Q: The target is a Roadblock/LAMTOR2 domain-containing protein: MVSRLGLVLKELNENGNFRASLFATSTGLVLASQKEEGIDERVVAAMGSLLSESSTKAAEELNLSDVTSMKIKYKEDYIIMRNIIINENTQFLLAILAKLPSSEEIERYMDQLLDWAEENSKGELEKLTSL

The starting minibinder is: SIPRKFEQLAEIAASFFDPSDEGKGNLAAFLAARFGIPVDDMRDLVLTLAHHPGDPELRARAQRTFERGMRAAQ

The two are predicted to dock like this:
């Protein structure tokens, strides 16, 4: 039986046609992933941790609110990272690697899928933090 | 309660986050830091619970390790 987090990632990839998706700790440790063969999702998780750390520091220095989303557009690919905030001291990363969306409509659909994934993963992530 | 926390941990360990032992090891490292339990002990009990979910002797041994670690960390 695939874990709840694994089921979320499987559905995410199937509905979004994503090349990879993962949940990780804020320090970049992969907890669950679904990916095409040959993709090293640990690279994505490590990058997400560094970007999350950098964006959080920038927000503190500029007195901005919490970082919720980070997007990197490559020439033909797209990395999207979301901070899933459980409480004041604990957050996780949700990240995907996808083909660059061909329209705003497809990009909006991607965001809706990520909203769904956050809502359907918080329960399991909360179990980890409530231990 | 410590017994309830162990039940929750056992349920989580039986539900993999990753088909590989790397993901379970990463979970163990995360939990070890939260509980203050030695990483090696946490890794051992998480892998035991994940690989042998129906073995009552191994589950009881894992529970003793967890409870000993939890009490020492308090």
């Amino acid at each position: 039986m695939v874990s709840r987090l694994g089921l979320v990632l499987k559905e995410l990839n199937e509905n979004g046609n994503f090349r990879a998706s993962l949940f990780a700790t804020s320090t970049g440790l992969v907890l669950a992933s679904q990916k095409e063969e040959g993709i090293d999702e640990r690279v994505v998780a490590a990058m997400g941790s560094l970007l999350s750390e950098s964006s959080t520091k920038a927000a503190e220095e500029l007195n901005l609110s919490d970082v919720t989303s980070m997007k990197i557009k490559y020439k033909e690919d797209y990395i999207i990272m979301r901070n899933i905030i459980i409480n004041e001291n604990t957050q996780f990363l949700l990240a995907i690697l996808a083909k660059l969306p061909s329209s705003e409509e497809i990009e909006r659909y991607m965001d809706q899928l990520l909203d769904w994934a956050e809502e359907n993963s918080k329960g399991e992530l909360e179990k980890l933090t409530s231990l | 309660s410590i017994p309830r926390k162990f039940e929750q941990l056992a349920e989580i360990a039986a539900s993999f986050f990753d088909p590989s032992d790397e993901g379970k090891g990463n979970l163990a490292a995360f939990l070890a830091a939260r509980f203050g339990i030695p990483v090696d002990d946490m890794r051992d009990l998480v892998l035991t619970l994940a690989h042998h979910p129906g073995d009552p002797e191994l589950r009881a041994r894992a529970q003793r390790t967890f409870e000993r670690g939890m009490r020492a960390a308090q």

A: All structures and binding outcomes here are computer predictions, not measurements.

Q: The first step is L31K, in the binder's second helix. Is it predicted to engage the target more strongly?

A: The starting design, our reference until something beats it, has no reliable pose, so its Leu31 has no known partners. The variant is predicted to engage less strongly and also lacks a clear pose. A charge may be unwelcome at this hydrophobic position.

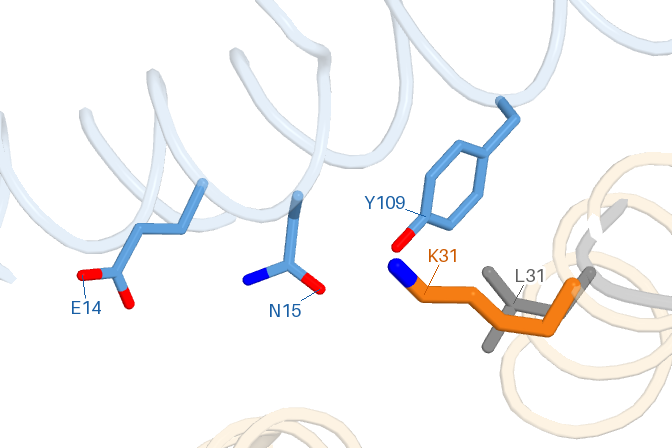
L31K near target Glu14, Asn15 and Tyr109, with the old binder laid onto the new pose, the old side chain gray, the new orange and target residues blue. Here and below, any dashes link polar atoms that lie close in one sampled model; the text goes by what most predictions agree on, which may be fewer bonds.

Q: Do N26I, F30Y and L31V, all in that helix, strengthen modelled binding?

A: The original residues' contacts are unknown. Predicted binding gets weaker, and placement stays uncertain. None of the mutations can be blamed individually.

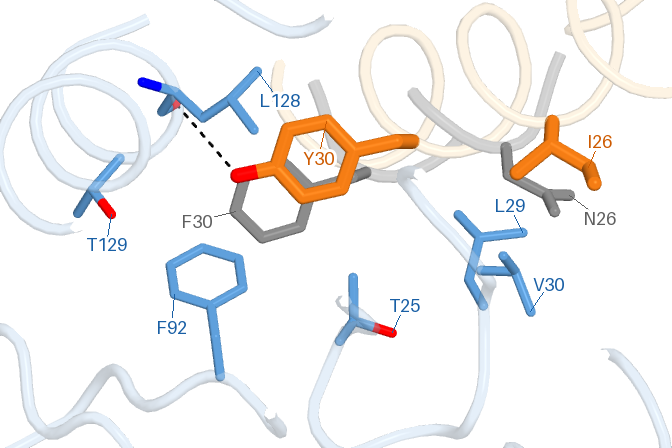
F30Y and N26I with target Thr25, Leu29, Val30 and Phe92.

Q: Assess whether F17N, L31A and R34K damage predicted binding.

A: Binder Phe17 sits in a loop, and Leu31 and Arg34 in the second helix, all without assignable contacts. Predicted binding suffers. No dependable pose emerges to explain why.

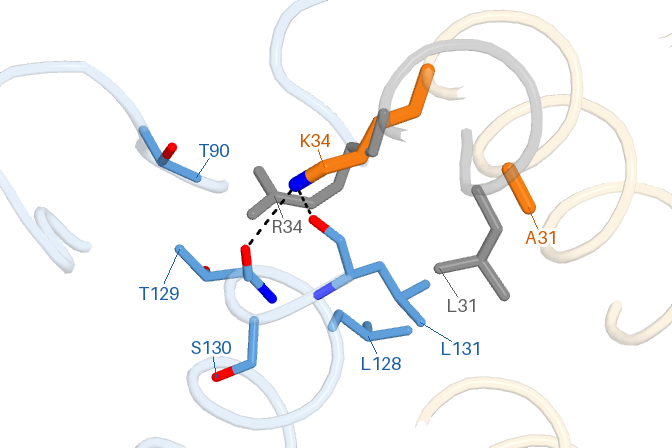
R34K and L31A with target Thr90, Thr129 and Leu131.

Q: After K5W, in the first helix, does computed binding go down?

A: What binder Lys5 touches is unclear. Computed binding does go down. A flexible, charged side chain becomes a bulky aromatic one, but without a settled pose the cause stays open.

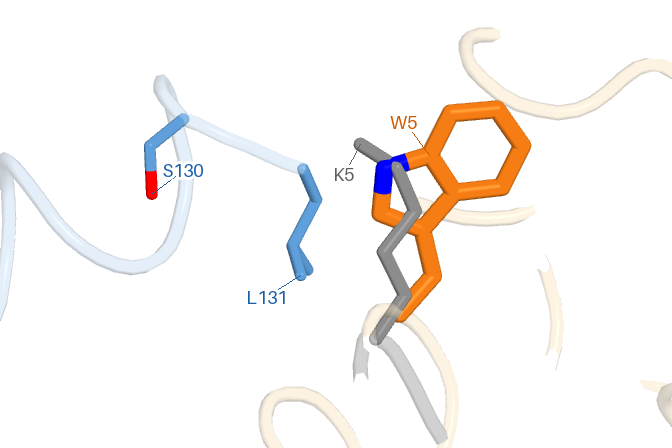
K5W with target Ser130 and Leu131.

Q: Where does F30Q alone land relative to the reference?

A: Binder Phe30 has no established partners, and the prediction puts this variant below the reference. Its pose is uncertain too, though polar glutamine may be a poor substitute for a nonpolar ring.

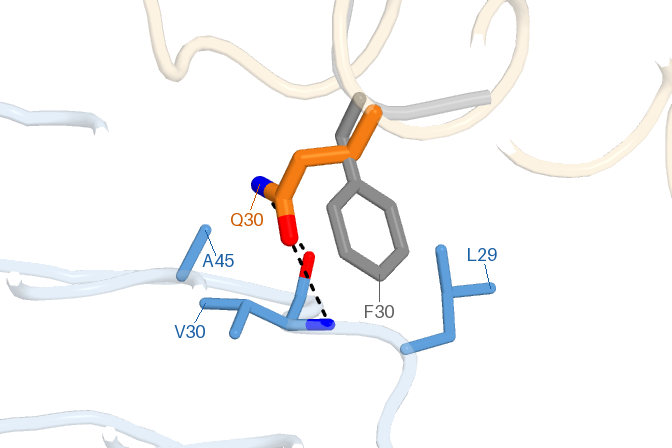
F30Q with target Leu29, Val30 and Ala45, the old binder laid onto the new pose.

Q: Will N26F let the binder engage more strongly in the model?

A: Binder Asn26 cannot be placed against the target, and its replacement is predicted to engage less strongly. There are no trustworthy contacts to say why, but the position may prefer something small and polar.

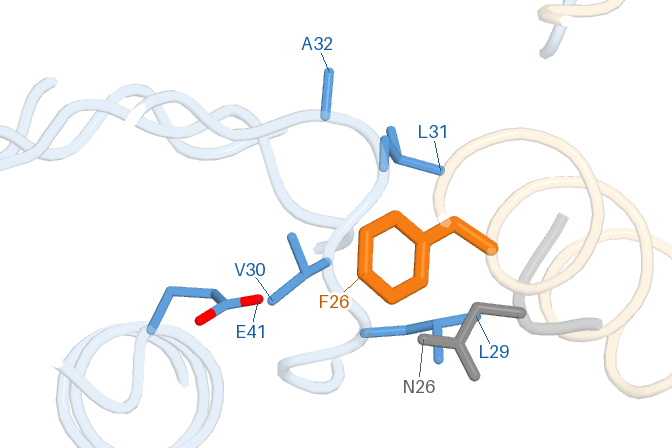
N26F with target Leu29, Val30, Leu31 and Glu41.

Q: Does I12L, in the first helix, strengthen predicted binding?

A: The partners of binder Ile12 are unresolved. Predicted binding stays about the same, so the mutation is not kept. The pose remains unclear, and these similar hydrophobic side chains may simply be interchangeable here.

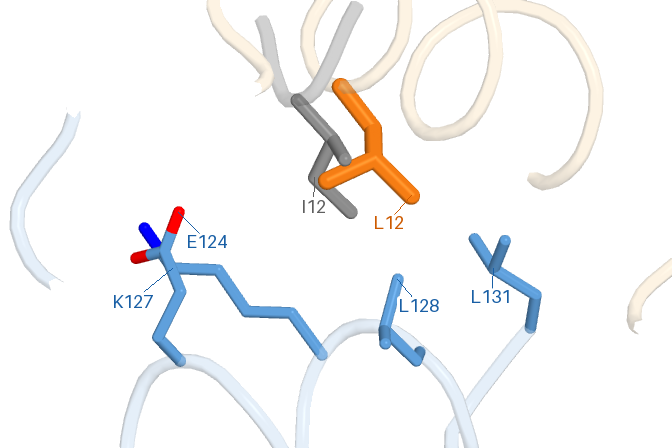
I12L with target Glu124, Lys127, Leu128 and Leu131.

Q: Assess whether R34G harms binding in the model.

A: Binder Arg34 has no dependable contacts. Modelled binding suffers, again without a firm pose. Glycine removes a long, charged side chain and tends to loosen helices, and either could matter.

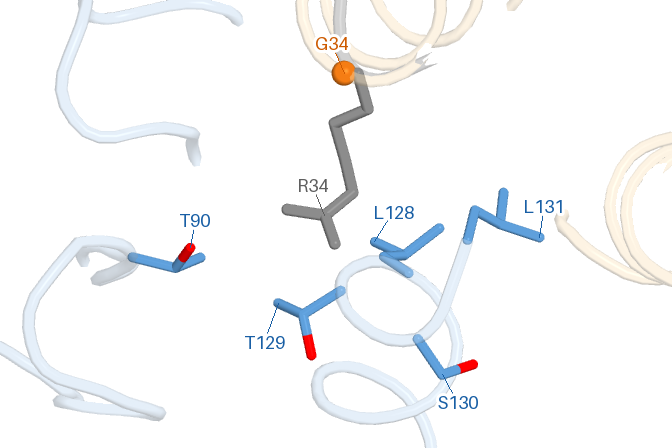
R34G with target Thr90, Leu128, Thr129 and Leu131.

Q: With K5R, E22R and F35W together, is binding expected to drop?

A: Binder Glu22 and Phe35 lie in the second helix and, like Lys5, have no known partners. Binding is expected to drop. With placement still doubtful, the charge reversal cannot be separated from the other changes.

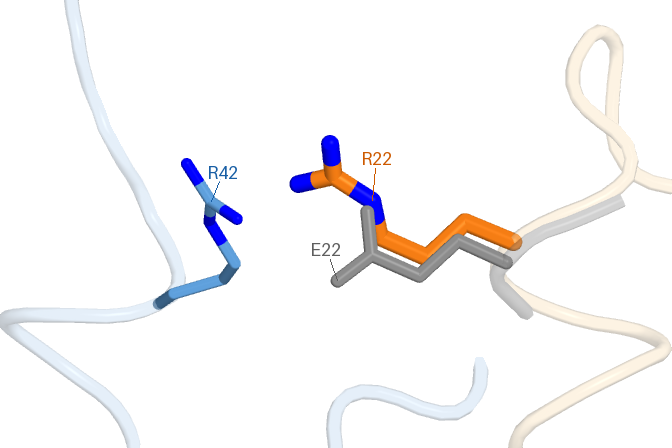
E22R with target Arg42.

Q: Where does the prediction place N26V against the reference?

A: The contacts of binder Asn26 remain unknown, and the variant lands below the reference, also without a clear pose. As with phenylalanine, losing the amide's ability to hydrogen-bond is a possible cause.

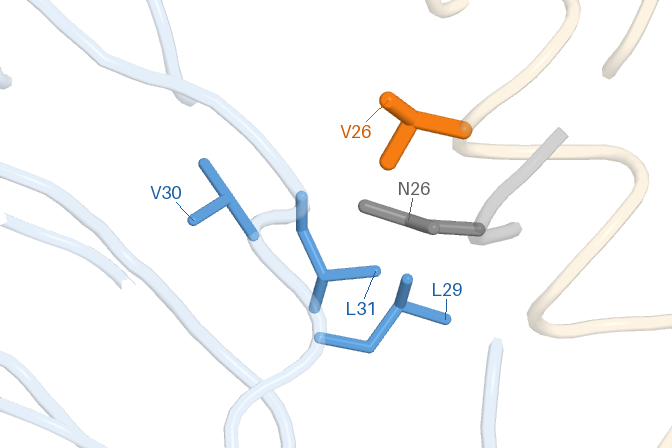
N26V with target Leu29, Val30 and Leu31.

Q: Are E22Q, N26S and R34V predicted to make the binder engage more strongly?

A: None of these second-helix positions has a defined partner. The variant is predicted to engage less strongly, and its uncertain pose offers no explanation. The starting design remains the reference.

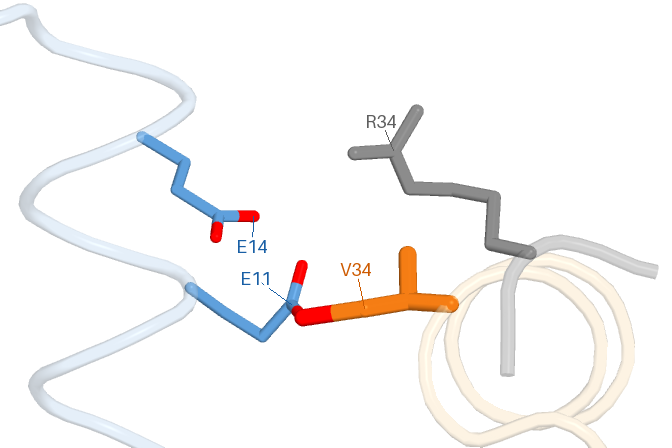
R34V with target Glu11 and Glu14, the old binder laid onto the new pose.

Q: Does G23H, in the second helix, strengthen computed binding?

A: Binder Gly23 has no side chain and no assignable contacts. Computed binding strengthens greatly, and this becomes the reference. The pose is now well defined: His23 rests against target Val30, Leu31 and Ala32, where a loop runs into a strand, and hydrogen-bonds to target Glu41. Histidine probably anchors the binder by offering both a flat ring for packing and nitrogens for polar bonding. Replacing glycine may also steady the helix.

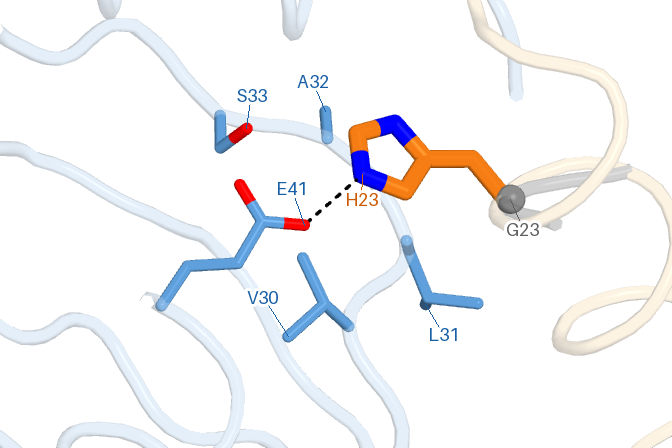
G23H with target Val30, Leu31, Ala32, Ser33 and Glu41.

Q: Assess whether the loop mutation F17G damages predicted binding.

A: Binder Phe17 only grazes target Met1 and Ser3. Predicted binding improves by a large margin, so F17G joins G23H in the reference.

The Gly17 backbone hydrogen-bonds to target Ser3. Binder Phe16 now meets target Leu31 and Leu125, and binder Asp18 bonds to the backbone of target Ser33. Meanwhile, binder Leu31 leaves target Leu131, and binder Arg34 loses its bond to target Thr90. Glycine's flexibility may let the loop bring its neighbors into better positions.

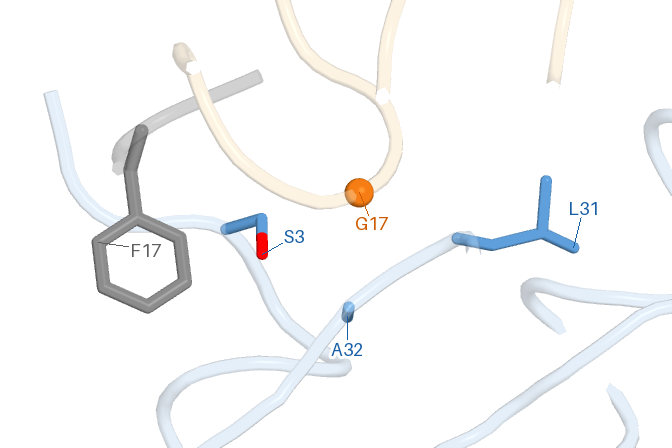
F17G with target Ser3, Leu31 and Ala32, the old binder laid onto the new pose.

Q: The next step combines Q8L, P19W and N26L. Does modelled binding go down?

A: Binder Gln8, in the first helix, lies against target Leu131, and Pro19, in the binder's loop, brushes target Met1. Binder Asn26 contacts target Leu29 and hydrogen-bonds to the backbone of target Val30.

Modelled binding falls sharply, so the reference stands. The variant has no reliable pose. Leucine's side chain cannot make asparagine's hydrogen bond, which could explain this and the earlier results at position 26, though the other mutations may contribute.

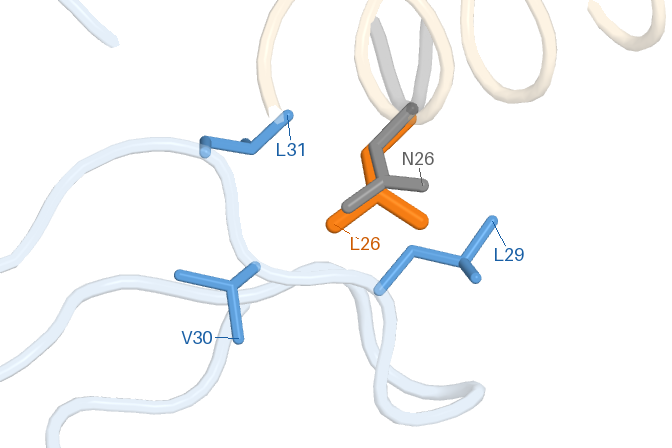
N26L with target Leu29, Val30 and Leu31, the variant laid onto the earlier design's pose.

Q: Where does a variant with P19E, E22Q and F35L land?

A: Binder Pro19 has just its faint contact with target Met1. Binder Glu22 forms a salt bridge with target Arg42 but sits near the like charge of target Glu41, and binder Phe35 leans on target Leu131.

The prediction puts the variant above the reference, and all three mutations carry forward. Glu19 hydrogen-bonds to target Ser3 and nestles against it and Ala32. Gln22 has no lasting target contact, and Leu35 keeps the contact with Leu131. Binder Ser15 gains a hydrogen bond to target Glu124, and binder Asp18 engages target Met1 and the Val2 backbone. Binder Ile12 loses target Lys127, and binder Phe16 loses target Leu5 and Glu124.

A better-attached loop and less repulsion from Glu41 may outweigh the lost salt bridge, but no single mutation can take the credit.

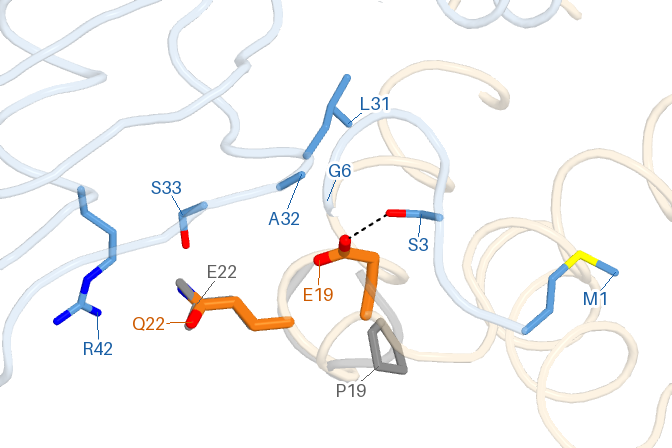
P19E and E22Q with target Met1, Ser3, Ala32 and Arg42.

Q: Will K5H, H23L and F30T give stronger predicted engagement?

A: Binder Lys5 skims target Ser130 and Leu131. Binder His23 covers target Val30 through Ser33 and bonds to Glu41, while binder Phe30 sits against target Thr25, Phe92 and Leu128.

Predicted engagement is far weaker, and the mutations are dropped. His5 contacts target Leu131. Leu23 keeps target Val30 through Ala32 but loses Ser33 and the Glu41 bond, and Thr30 reaches only target Thr25. Binder Phe16 loses target Leu31 and Leu128, and binder Asp18 its bond to target Val2. New contacts from binder Ile12 to target Lys127 and from binder Glu19 to the target's Ser3 backbone do not compensate. Losing histidine's polar bond and phenylalanine's reach plausibly hurts, though this step cannot separate them.

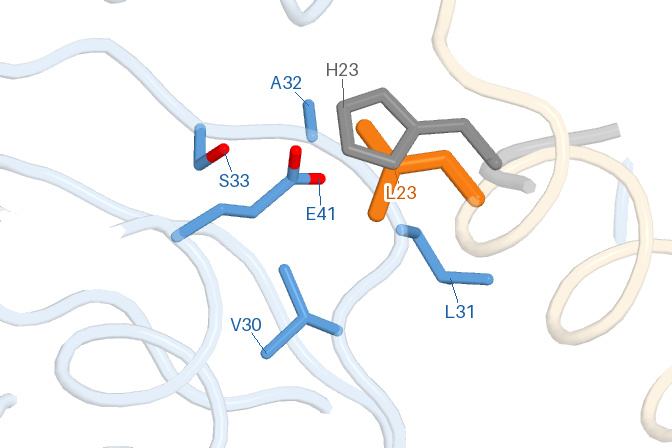
H23L with target Val30, Leu31, Ala32, Ser33 and Glu41.

Q: Which design is best overall?

A: The one carrying F17G, P19E, E22Q, G23H and F35L, predicted to bind far better than the start, with a confidently modelled interface: SIPRKFEQLAEIAASFGDESDQHKGNLAAFLAARLGIPVDDMRDLVLTLAHHPGDPELRARAQRTFERGMRAAQ

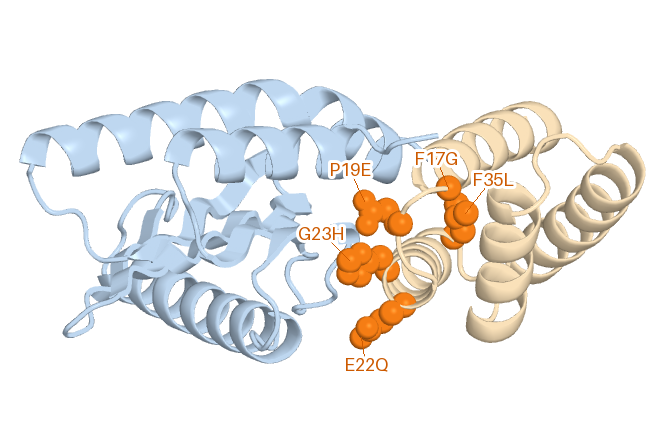
The final complex, with the target pale blue, the binder pale orange and side chains that differ from the start as orange spheres.

Q: What does this target want from a binder?

A: The predictions favor side chains that both pack and hydrogen-bond along target Leu29 to Ser33: histidine at binder position 23, reaching target Glu41, and asparagine at 26, bonding to the target's Val30 backbone. In the binder's loop they favor glycine at 17, with Asp18 and Glu19 bonding to the target's first three residues.

They also favor hydrophobic cover for target Leu128 and Leu131, supplied by binder Leu9, Ile12, Phe16, Leu27, Phe30, Leu31 and Leu35, with help from Gln8. The Phe30 ring extends to target Thr25 and Phe92. Nearby, binder Ser15 bonds to target Glu124, and binder Arg34 to target Thr90 and the Thr129 backbone.

On the binder, the predictions argue against hydrophobic replacements at 26, glutamine at 30, lysine at 31, tryptophan at 5, phenylalanine at 17, and glycine at helical positions 23 and 34.